User: What surface does this minibinder cover on its target, RNA polymerase subunit sigma-24 from Verrucomicrobiales?

Target: MTAATQYGAFPLTRWSIVVSLRDGGDAVQGRLALEELCRIYWKPLYSYARHQGIAPADAEDLTQSFLSFVLEKDLFSAADAALGRLRNYLLTAYSRHIKHWQRQASALKRGGGREVLSIEASSAEGEITIDPADHRTPEAIYQRLCALRIIETAVEQLAQEQQEAGKGRQFQLLRPRLDPSQTGSGNDAELARHLGMSHDAVRQTVTRLRRRFREIMKEIVASTLAHPTEDSVNEELAALRNALMG

Starting binder: SLQKLNILRNDYLANFGAYLLAVFAVEDNVPDGEEQERKIQEVYEATKDRFKELRRKIKEEEERIAAQ

Reply: It covers a largely hydrophobic, helical surface edged by charged residues and loops. The binder's first helix makes most of the contacts, while its second lies near target Asp179, Pro180 and Ser181. Residues numbered above 100 are the target's, and the others named here are the binder's. All structures and all gains or losses in binding are computed, not measured.

User: Leu13, on the first helix, rests against target Leu148, Ile151 and Glu152. Is Leu13Tyr likely to hurt the interaction?

Reply: Yes, it is predicted to hurt, so the starting design remains the current lead. Tyrosine keeps only the Leu148 contact, suggesting that its ring fits this spot poorly.

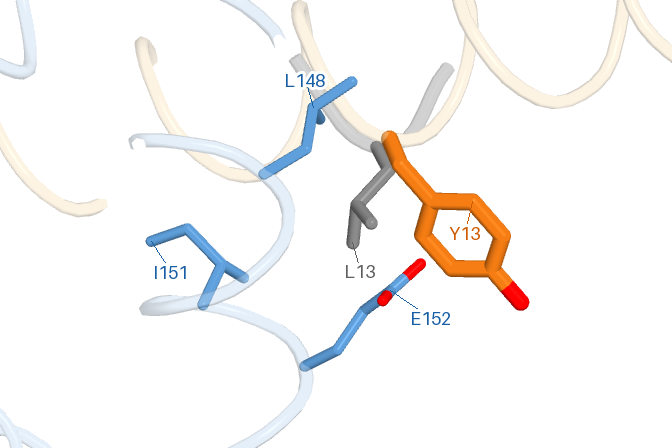
Leu13Tyr beside target Leu148, Ile151 and Glu152, with the old side chain gray, the new one orange and target residues blue. Throughout, dashed lines are the polar contacts of just the one model drawn; a bond that most other predictions lack is treated as absent in the text.

User: Leu21 touches target Leu237, Leu240 and Arg241. Does Leu21Ile improve complementarity?

Reply: Yes, predicted binding improves, and the substitution is carried forward. Isoleucine trades Leu240 for Met217, and the binder's Ala18 backbone gains a hydrogen bond to Arg241. Branching nearer the backbone may seat the helix better.

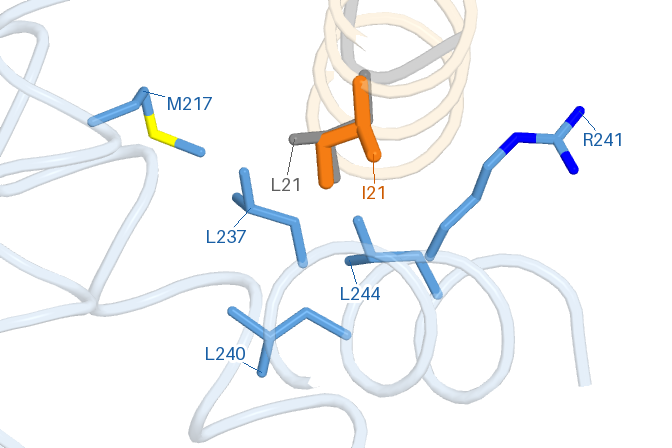
Leu21Ile among target Met217, Leu237, Leu240 and Arg241.

User: Leu13 sits by target Leu148, Ile151 and Glu152, and Glu27 forms a salt bridge with Arg214. Any binding benefit from Leu13Gly+Glu27Ala?

Reply: None. The pair is a large predicted liability and is dropped. Glycine only grazes Leu148, and alanine touches Arg214 without pairing with its charge. Lost packing, the lost salt bridge and glycine's flexibility could all contribute.

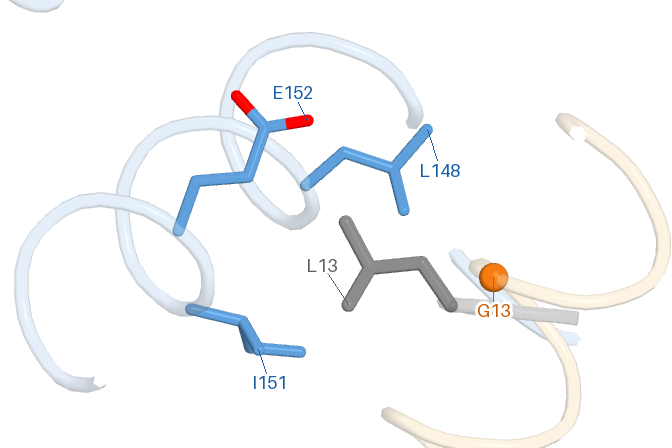
Leu13Gly beside target Leu148, Ile151 and Glu152.

User: Phe24 contacts target Phe213, Arg214 and Met217, while Asp28 pairs with Arg214 and Lys218 but lies near Glu230. Is Phe24Ile+Asp28Asn likely to hurt?

Reply: No, it is expected to help, and both join the current lead. Ile24 lies against Arg214 and Lys218, and Asn28 hydrogen-bonds to Asn234. Better fit or relief of repulsion from Glu230 could explain it, though this trial cannot separate them.

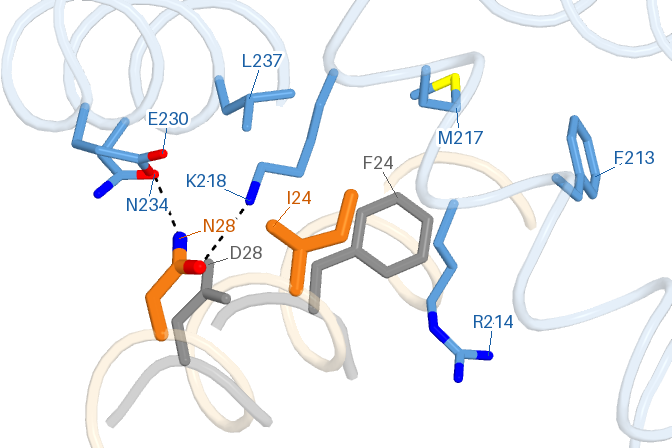
Phe24Ile+Asp28Asn with target Phe213, Arg214, Lys218, Glu230 and Asn234.

User: Leu20 touches target Phe213, and Phe51, on the second helix, covers Asp179, Pro180 and Ser181. Does Leu20His+Phe51Leu improve the fit?

Reply: Yes, modelled binding improves, and both are kept. His20 contacts Arg210, Phe213, Arg214 and Met217, with hydrogen bonds to Arg214 and the Leu178 backbone. Leu51 retains only Ser181. The ring plausibly fills its site better, but either substitution could contribute.

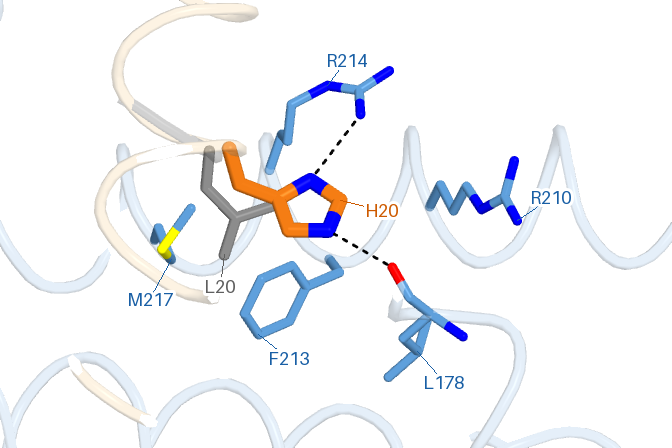
Leu20His among target Leu178, Arg210, Phe213, Arg214 and Met217.

User: Phe16 nestles among target Ile151, Leu178, Asp179 and Phe213. Any benefit from Phe16Trp?

Reply: No predicted benefit or harm, so Phe16 stays. Tryptophan reaches the same residues, suggesting that phenylalanine is already large enough.

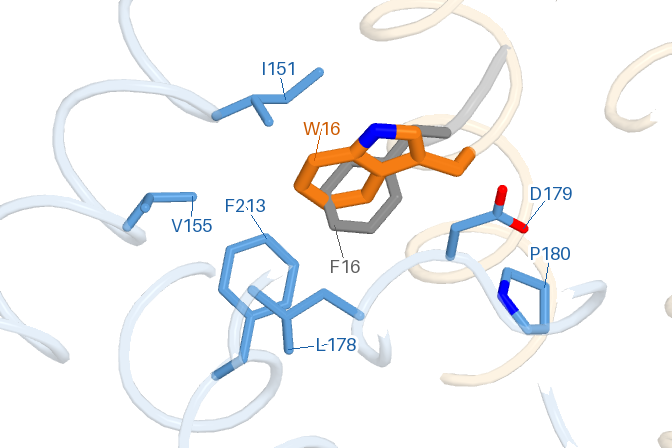
Phe16Trp among target Ile151, Leu178, Asp179 and Phe213.

User: Asn6 hydrogen-bonds to the target's Gly126 backbone, and Gly17 brushes Ile151 and Leu244. Would Asn6Gly+Gly17Leu weaken the interaction?

Reply: Yes, it is predicted to, and neither is kept. Leu17 reaches Met217 and Leu240, but Gly6 has no lasting contact, and binder Gln3 and Ile7 lose contacts with the Thr129 loop. Glycine may loosen the helix, or leucine may crowd a close approach to the target.

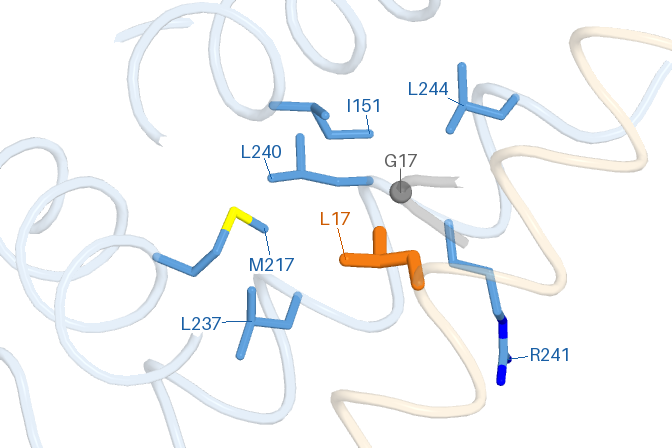
Gly17Leu near target Ile151, Met217, Leu240 and Leu244.

User: His20 hydrogen-bonds to target Leu178 and Arg214, and Asn28 to Asn234. Does His20Tyr+Asn28Asp improve complementarity?

Reply: No, computed binding is about the same, and the current lead stands. Tyr20 keeps the Leu178 backbone bond and much of the packing, so another ring seems acceptable. Asp28 pairs with Lys218, perhaps offset by nearby Glu230.

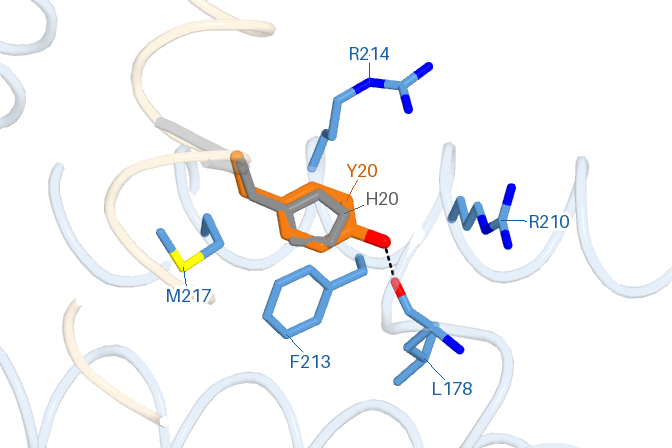
His20Tyr among target Leu178, Arg210, Phe213 and Arg214.

User: On the second helix, Tyr44 leans on target Pro180 and Ser181, and Lys48 skims Ser181. Any benefit from Tyr44Gly+Lys48Glu?

Reply: Neither benefit nor harm is predicted, so the pair is left out. Gly44 loses contact, Glu48 meets Ser181, and binder Leu51 shifts to Pro180. These neighbours may compensate for the missing ring.

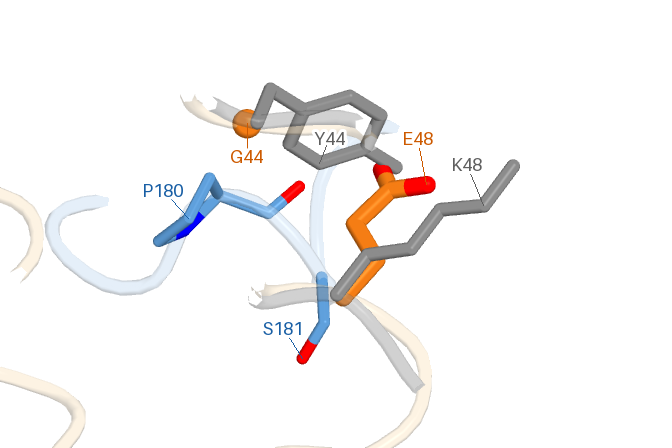
Tyr44Gly+Lys48Glu beside target Pro180 and Ser181.

User: Gln3 touches target Thr129 and hydrogen-bonds to the Ile130 backbone, while Asp11 forms a salt bridge with Arg144. Is Gln3Arg+Asp11Asn likely to hurt?

Reply: No, the predicted interaction stays about the same, and neither is adopted. Arg3 gains a salt bridge to Asp131, while Asn11 holds Arg144 by a hydrogen bond. One charge pair may replace the other.

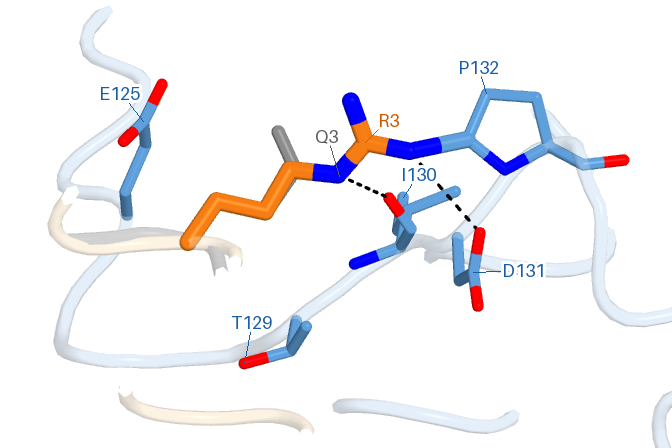
Gln3Arg near target Thr129, Ile130 and Asp131.

User: Leu13 contacts target Leu148, Ile151 and Glu152, and Asn15 hardly reaches Met245. Does Leu13Ile+Asn15Val improve the fit?

Reply: No, modelled binding is essentially unchanged, so the current lead holds. Ile13 keeps the same partners, and Val15 has no stable one. Given the tyrosine and glycine trials, position 13 appears to prefer a medium aliphatic side chain.

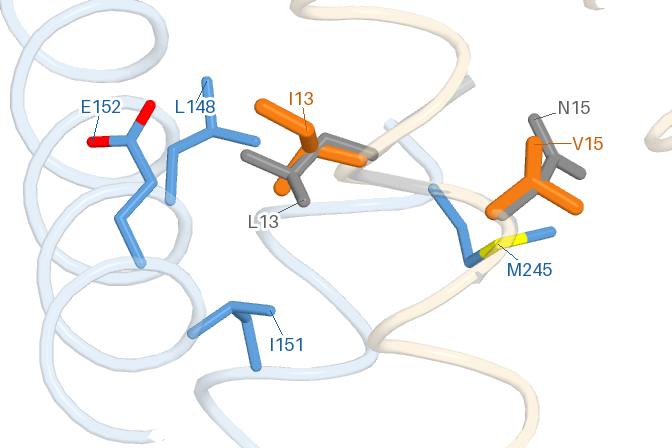
Leu13Ile+Asn15Val with target Leu148, Ile151, Glu152 and Met245.

User: Val23 rests on target Arg214. Any benefit from Val23Ile?

Reply: No benefit and no harm in the prediction, so valine stays. Isoleucine also touches Arg214, and its extra carbon apparently finds nothing new.

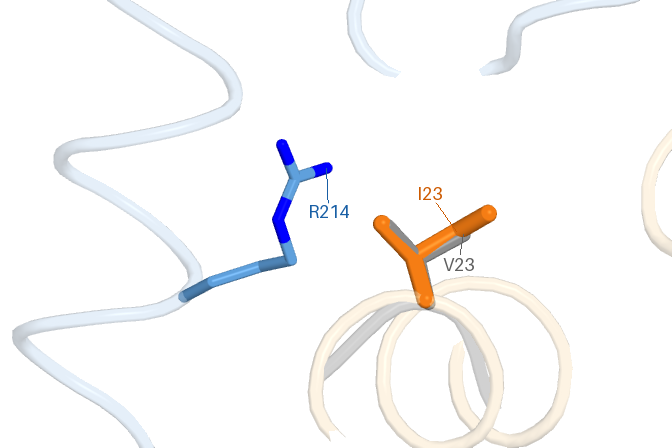
Val23Ile beside target Arg214.

User: Ala14 touches target Leu244. Arg55, on the second helix, pairs with Asp179, hydrogen-bonds to Ser181 and contacts Gln182. Is Ala14Tyr+Arg55Gln likely to hurt?

Reply: Yes, predicted binding worsens, and both are discarded. Gln55 hydrogen-bonds to Asp179 and Ser181 but lacks the salt bridge. Tyr14 adds Arg144 and Leu148, while binder Asn10, Asp11 and Leu13 lose their respective contacts with Leu148, Arg144 and Ile151. The bulky ring may displace its neighbours, though its effect is not isolated.

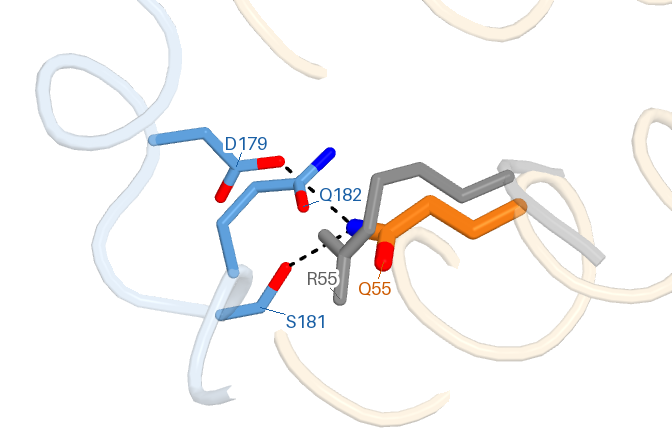
Arg55Gln beside target Asp179, Ser181 and Gln182.

User: His20 hydrogen-bonds to target Leu178 and Arg214 while touching Arg210, Phe213 and Met217. Does His20Phe improve complementarity?

Reply: No, computed binding barely moves, and histidine remains. Phenylalanine lies against Arg210, Phe213 and Arg214 without the hydrogen bonds, suggesting that ring packing matters more here.

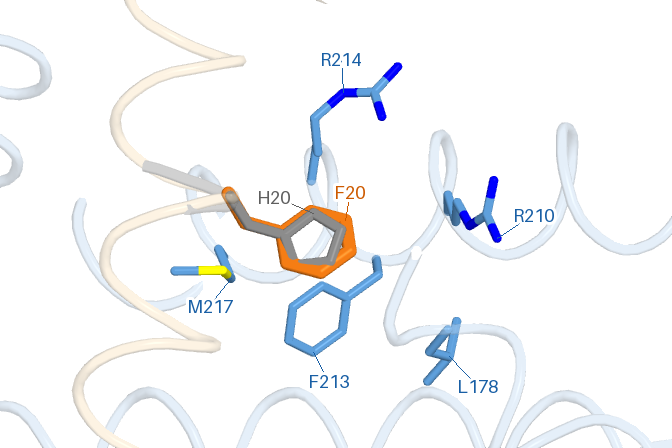
His20Phe among target Leu178, Arg210, Phe213, Arg214 and Met217.

User: Gln3 meets target Thr129 and Ile130, and Glu27 pairs with Arg214. Any benefit from Gln3His+Glu27Gln?

Reply: No gain or loss is expected, so neither is kept. His3 lies along Thr129, Ile130 and Asp131, and Gln27 only brushes Arg214. That salt bridge seems dispensable, which points toward Leu13Gly as the likelier cause of the earlier large loss.

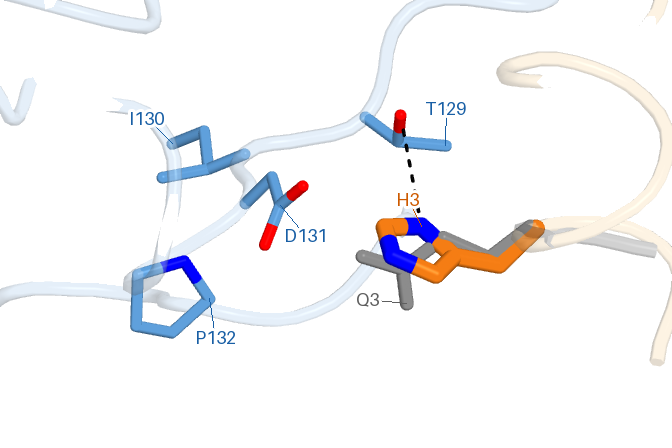
Gln3His near target Thr129, Ile130, Asp131 and Pro132.

User: Arg55 engages target Asp179, Ser181 and Gln182. Would Arg55Met hurt the interaction?

Reply: No, it is predicted to stay about the same, and Arg55 is retained. Methionine merely grazes Gln182, so the contacts alone do not explain this tolerance. It does suggest that Ala14Tyr was the costlier partner of Arg55Gln.

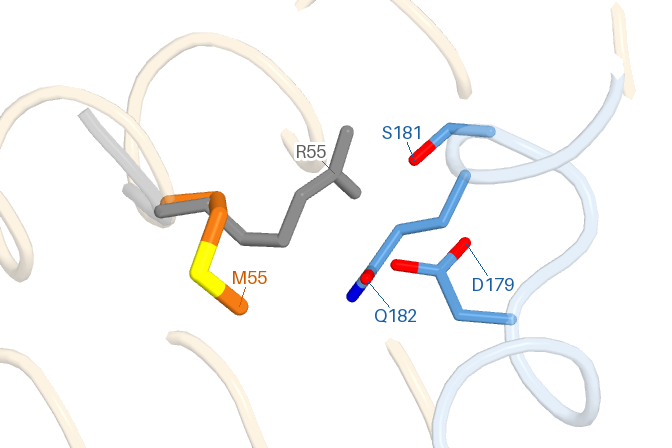
Arg55Met beside target Asp179, Ser181 and Gln182.

User: Asn28 hydrogen-bonds to target Asn234, while Arg50, on the second helix, has no lasting target contact. Does Asn28Asp+Arg50Lys improve the fit?

Reply: No, predicted binding is about unchanged, and the current lead stays. Asp28 again pairs with Lys218 near Glu230, and Lys50 remains unengaged. Since either residue seems acceptable at position 28, Phe24Ile may have supplied more of their shared gain.

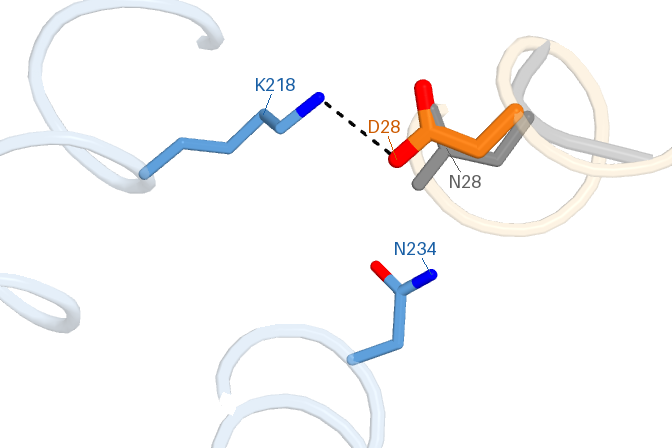
Asn28Asp beside target Lys218 and Asn234.

User: Which design ranks best overall?

Reply: The one carrying Leu20His+Leu21Ile+Phe24Ile+Asp28Asn+Phe51Leu. It is predicted to bind far better than the start, with a confidently modelled interface.

Its sequence: SLQKLNILRNDYLANFGAYHIAVIAVENNVPDGEEQERKIQEVYEATKDRLKELRRKIKEEEERIAAQ

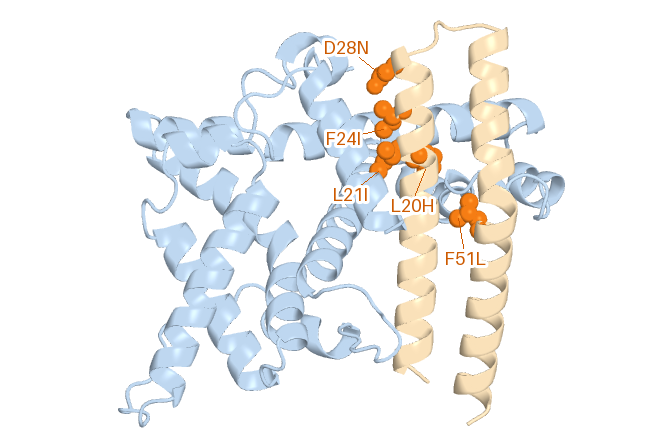
The whole final complex, with the target pale blue, the binder pale orange and side chains that differ from the start as orange spheres.

User: What does this target want from a binder?

Reply: The predictions favor a first helix with a closely fitting, mostly hydrophobic face. That means leucine or isoleucine at 13 against target Leu148 and Ile151, an aromatic at 16 by Leu178, and a ring at 20 against Phe213 and Arg214. They also favor isoleucine at 21, near Leu237, and at 24, near Lys218, although only the gain at 21 comes from a lone substitution.

The edges look more forgiving, with binder positions 3, 11, 27, 28, 44 and 55 each accepting a replacement, even where a salt bridge is lost. The predictions argue against tyrosine at 13. Less certainly, because the evidence comes from paired substitutions, they also disfavor glycine at 6 or 13 and bulky side chains at 14 or 17.